# Fitting a nanobody to a CheW-like domain

A tryptophan offers its broad aromatic ring on one strand of our target, a CheW-like domain-containing protein from Haliea sp. What should a nanobody place against it and its neighbours? All effects on binding described here, like the structures, are computed by a prediction model, not measured in a laboratory.

Target sequence: MPAALDALASLRERWRASATPVPVVAPVPTPWRGVRVRLAETWQLFPQSALDAVIPCPAVSRIPGTRPFVMGVASWQGGLIPVLSGECLFGLADAPGPARGYALVVRRRGFHFALTTAELRGPLTLAEEAFTESIPPTAPRAEWCSGSVEFGGQVLAVVDIDRLLSDPRLSDTVLPRPCSEESLS

Starting nanobody: QVQLVESGGSLVQPGGSLRLSCAASGRERVIMLMGWFRQAPGKEREFVAAIELIEGNTNYADSAKGRFTLSRDNTKNTVYLQMNSLKPDDTAVYYCAANTGLDLSYSEESFQYWGQGTQVTVSS

Numbering is sequential along each chain, and residues are the binder's unless marked as the target's.

Initially, in CDR1, Glu28 and Arg29 lie against target Trp76, while Val30 pairs its backbone with target Val54. In CDR2, Ile54 meets target Tyr102, and Glu55 forms a salt bridge with target Arg36. CDR3 contributes Leu102, Asp103 and Leu104. Each round modifies the best design so far, the parent sequence.

## Round 1

What happens with Met32 to Gln and Asn99 to Ile?

Result: The modelled interface deteriorates sharply, leaving no reliable pose. Met32 rested against target Val54 and Pro123, while Asn99 had no steady contact. A polar amide may suit that nonpolar patch poorly.

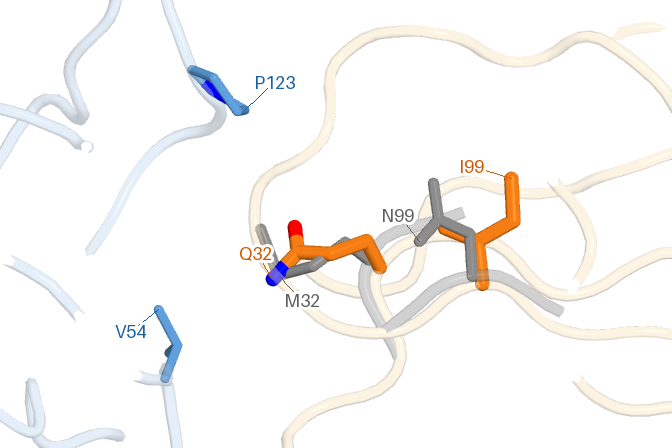
Met32 to Gln and Asn99 to Ile with target Val54 and Pro123; old side chains are gray, new ones orange and target residues blue. Throughout, dashed lines are the polar contacts of just the one model drawn; some don't hold up in repeat predictions, and the text doesn't count them.

## Round 2

How about Glu28 to Lys, Arg29 to Met and Asp103 to Trp?

Result: This variant is far inferior by the score, and its placement is uncertain. Arg29 and Asp103 formed salt bridges with target Asp52 and Arg33, respectively. Removing both charges, while reversing another beside target Trp76, plausibly spoils the electrostatic match.

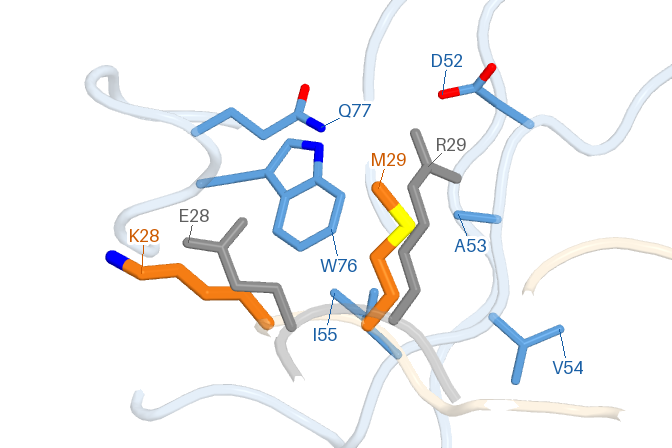
Arg29 to Met and Glu28 to Lys near target Asp52 and Trp76.

## Round 3

Do Val30 to Ile and Ile54 to Leu make a difference?

Result: The modelled interface deteriorates. Ile30 keeps valine's contacts with target Val54, Ile55, Pro56 and Tyr102, and Leu54 adds a backbone hydrogen bond to target Arg121. However, Met32 loses target Pro123, perhaps because the packing shifts.

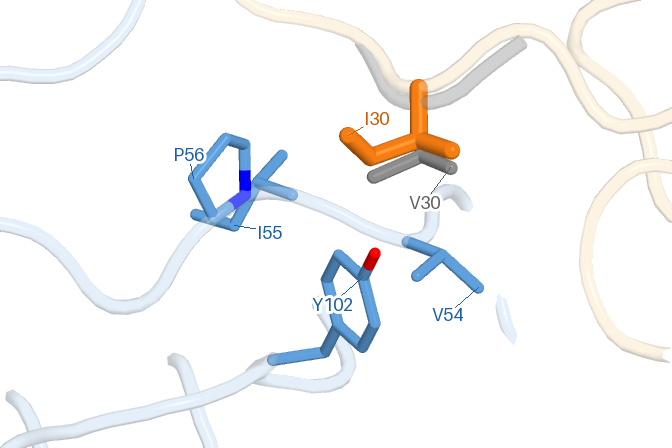
Val30 to Ile among target Val54, Ile55, Pro56 and Tyr102.

## Round 4

What follows from Arg29 to Gly, Leu102 to Ile and Leu104 to Arg?

Result: By the score it is much inferior, and no trustworthy pose emerges. Glycine cannot form the salt bridge to target Asp52. Altered branching beside target Gln48 and Leu51, and a charge beside target Pro123, may also disturb CDR3 packing.

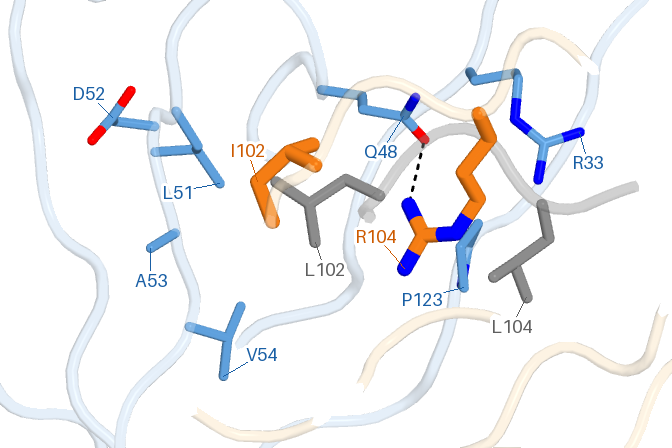
Leu102 to Ile and Leu104 to Arg near target Gln48, Leu51 and Pro123.

## Round 5

Where do Glu28 to Asp and Glu55 to Thr lead?

Result: The modelled interface deteriorates greatly, with no dependable docking. Aspartate has less reach toward target Trp76, and threonine lacks the charge that paired with target Arg36. Either could be responsible.

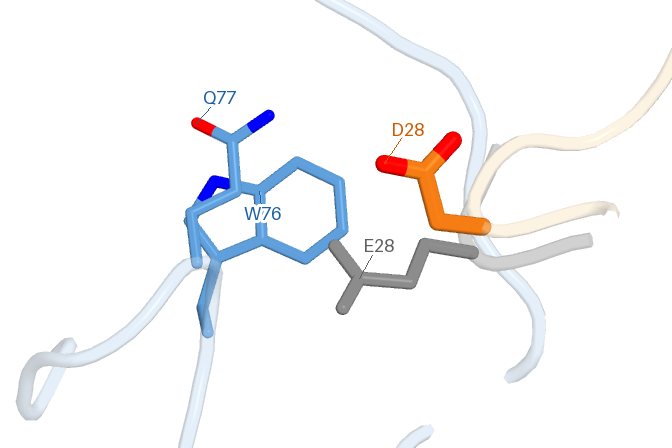
Glu28 to Asp beside target Trp76 and Gln77.

## Round 6

What would you expect of Arg29 to Pro with Leu102 to Tyr?

Result: The pair is far inferior by the score, its pose unresolved. Proline constrains CDR1 and cannot reproduce arginine's bonds to target Asp52. Tyrosine may crowd the space at target Gln48 and Leu51.

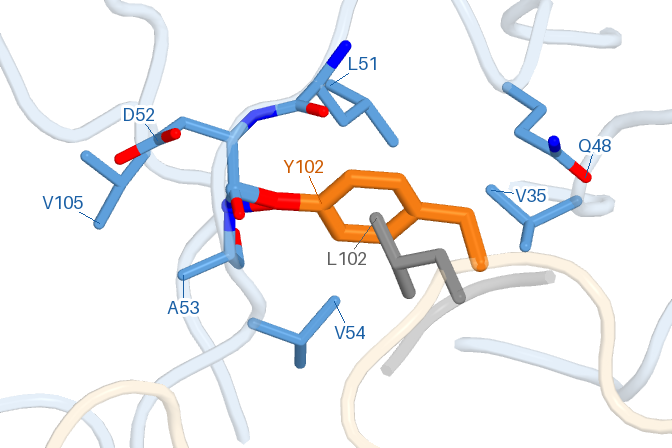
Leu102 to Tyr near target Val35, Gln48 and Leu51.

## Round 7

How do Met32 to Leu, Leu53 to Met and Ile54 to Leu fare?

Result: The modelled interface improves, and all three enter the parent sequence. Leu32 only grazes target Val54, Leu54 keeps target Tyr102 but not Leu120, and position 53 still lacks steady contact. Target Pro123 now meets Leu102 instead of residue 32. Repacking may explain the gain, though no substitution is isolated.

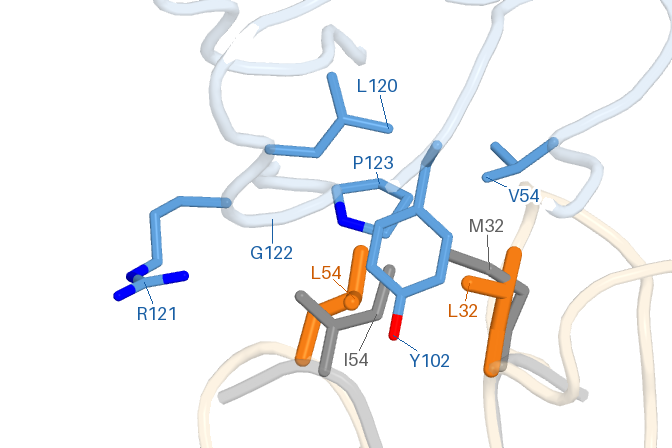
Ile54 to Leu and Met32 to Leu with target Val54, Tyr102 and Pro123.

## Round 8

What comes of Leu54 to Lys, Asp103 to Gly and Leu104 to Pro?

Result: The design is greatly inferior by the score and cannot be placed confidently. Lysine brings charge where leucine lay against target Tyr102. Glycine and proline may reshape CDR3 near target Arg33 and Pro123.

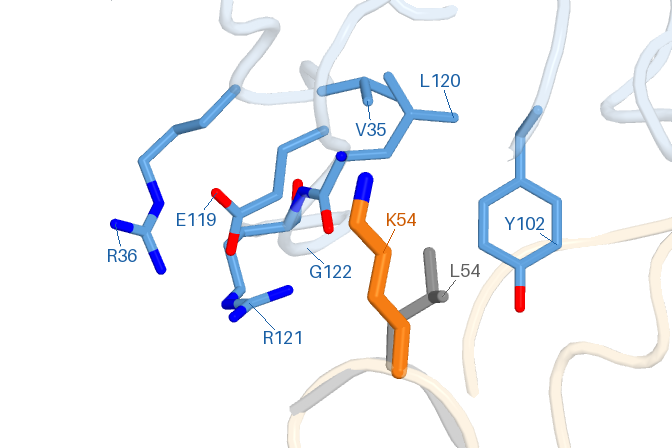
Leu54 to Lys, laid onto the parent's pose, near target Tyr102, Leu120 and Arg121.

## Round 9

And Leu54 to Thr, Leu102 to Ile and Asp103 to Gln?

Result: The modelled interface deteriorates severely, leaving the pose in doubt. Asp103 only brushed target Arg33 and Gln48, so the cause may lie in replacing two packed leucines with side chains that branch closer to the backbone.

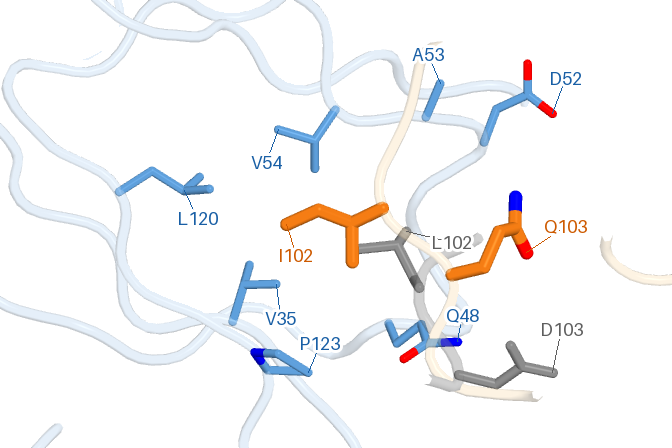
Leu102 to Ile and Asp103 to Gln near target Gln48 and Pro123.

## Round 10

What do Arg29 to Leu, Val30 to Leu and Asp103 to Asn do?

Result: Together they are far inferior by the score, without a credible pose. Leucine cannot supply arginine's hydrogen bond to the target Asp52 backbone, and Leu30 may fit poorly against target Ile55 and Pro56.

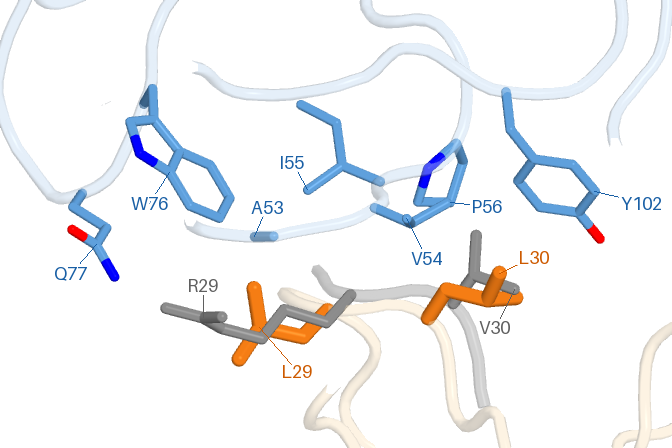
Val30 to Leu and Arg29 to Leu near target Ile55, Pro56 and Trp76.

## Round 11

What if we make only Arg29 to Met and Val30 to Leu?

Result: Again the modelled interface deteriorates sharply and placement is unreliable. With Asp103 intact, the CDR1 pair is enough, probably by disrupting contacts along target Asp52 to Pro56. Their separate shares remain unknown.

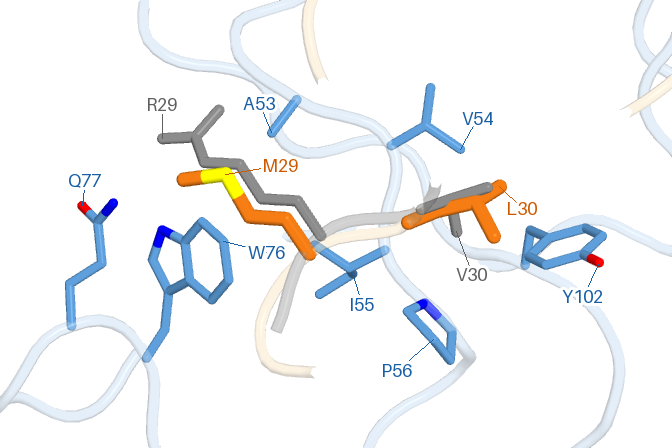
Val30 to Leu and Arg29 to Met near target Val54, Trp76 and Tyr102.

## Round 12

Do Glu109 to Ser and Ser110 to Ala matter?

Result: The variant is about level by the score, so the parent sequence stays. Neither CDR3 position steadily touches the target, before or after.

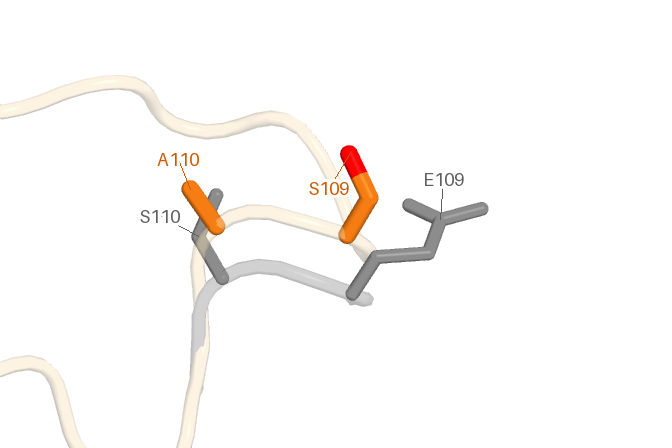
Glu109 to Ser and Ser110 to Ala, with no target residue close enough to draw.

## Round 13

How will Val30 to Asp, Glu55 to Asp and Leu102 to Gln turn out?

Result: They are much inferior by the score, and docking is uncertain. Val30 sat in a hydrophobic patch, and Leu102 touched target Leu51 and Pro123. Burying polar groups there is probably costly. Asp55 retains the charge that faced target Arg36.

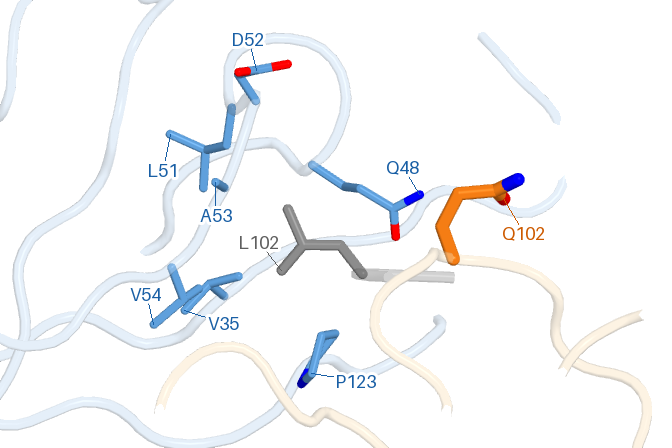
Leu102 to Gln, laid onto the parent's pose, near target Gln48, Leu51 and Pro123.

## Round 14

What about Arg27 to Leu, Val30 to Phe and Leu32 to Phe?

Result: The modelled interface deteriorates greatly, with no convincing pose. Arg27 and Leu32 only skimmed the target, whereas Val30 nestled against it. Two aromatic rings may overfill the space around target Val54.

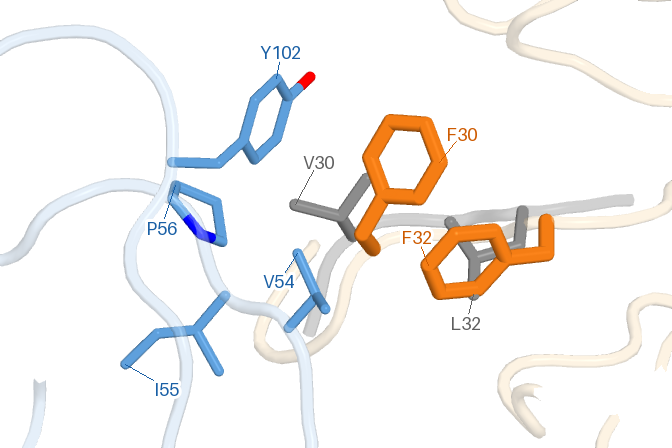
Val30 to Phe and Leu32 to Phe near target Val54, Pro56 and Tyr102.

## Round 15

What is your prediction for Glu55 to Asp, Asn99 to Ile and Glu108 to Pro?

Result: This design is superior by the score and becomes the parent sequence. Asp55 preserves the salt bridge to target Arg36 and the hydrogen bond to the target Gly122 backbone. Leu54 gains target Arg121, and Leu102 gains target Val54. Positions 99 and 108 make no steady contact but might shape CDR3. Ile99 and Asp55 appeared in rounds 1 and 13, suggesting their companions caused those losses.

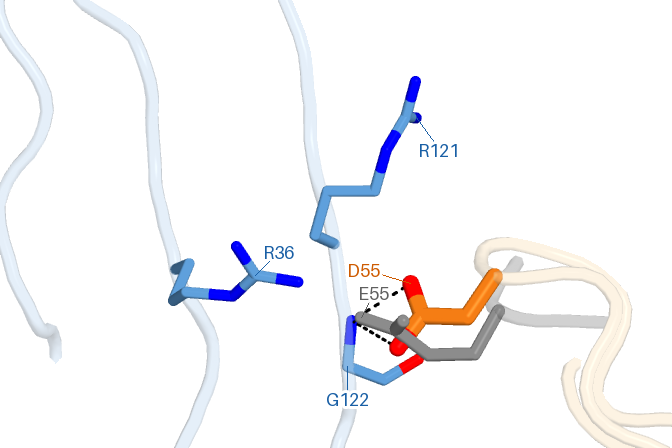
Glu55 to Asp with target Arg36, Arg121 and Gly122.

## Round 16

Where do Arg27 to Phe and Ser110 to Ala take us?

Result: The modelled interface improves, and both are carried forward. Arg27 grazed target Pro56, but neither new residue makes steady contact. Arg29 gains packing against target Ala53 while Leu102 loses target Val54. These contacts do not clearly explain the improvement.

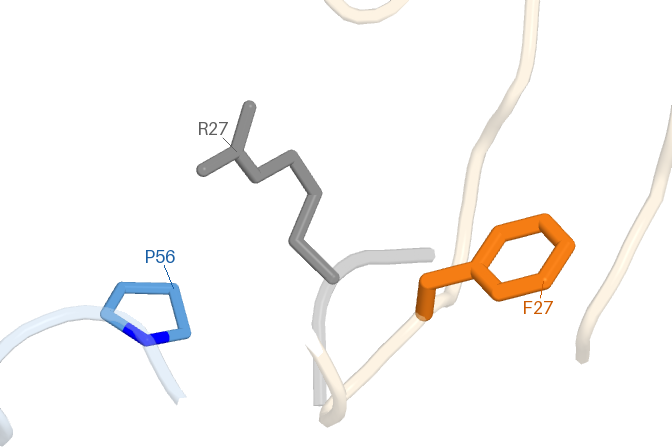
Arg27 to Phe with target Pro56.

## Round 17

How do Leu32 to Val and Leu104 to Ile compare?

Result: They are inferior by the score and are not kept. Residue 32 trades target Val54 for Pro123, and Leu54 loses target Arg121. Those losses may outweigh the gains, which include an Ile104 backbone hydrogen bond to target Arg33 and Leu102 contacts with target Val35 and Val54.

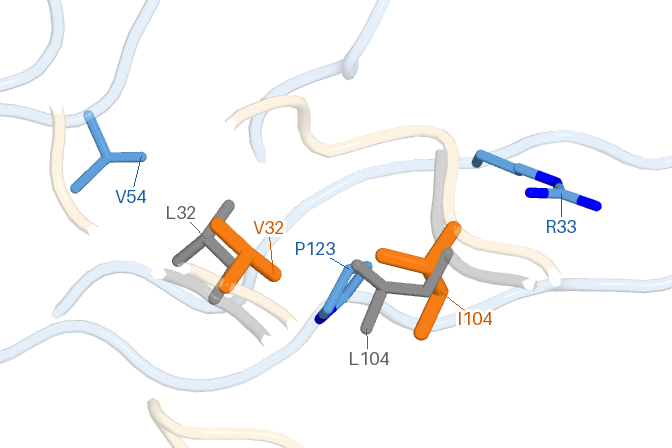
Leu104 to Ile and Leu32 to Val with target Arg33, Val54 and Pro123.

## What does this target want?

The best design comes from round 16. Far superior to the start by the score, with a confidently predicted interface, it carries Phe27, Leu32, Met53, Leu54, Asp55, Ile99, Pro108 and Ala110.

Final sequence: QVQLVESGGSLVQPGGSLRLSCAASGFERVILLMGWFRQAPGKEREFVAAIEMLDGNTNYADSAKGRFTLSRDNTKNTVYLQMNSLKPDDTAVYYCAAITGLDLSYSPEAFQYWGQGTQVTVSS

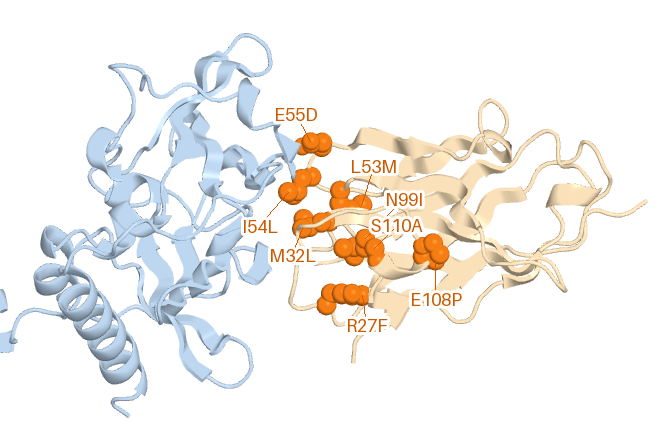
The final complex, target pale blue and binder pale orange, with side chains differing from the start as orange spheres.

In CDR1, the predictions favor Glu28 against target Trp76, Arg29 bonded to target Asp52, compact Val30 paired with target Val54, and nonpolar Leu32 alongside.

In CDR2, they favor hydrophobic Leu54 on target Tyr102 and an acidic residue 55 hydrogen-bonded to the target Gly122 backbone, although its salt bridge to target Arg36 is absent from the final model. In CDR3, they favor Leu102 and Leu104 around target Pro123, with Asp103 opposite target Arg33.

They disfavor removing these charges, putting polar groups on the hydrophobic patches, and enlarging Val30. Because the substitutions always came in groups, each single-position preference remains an inference.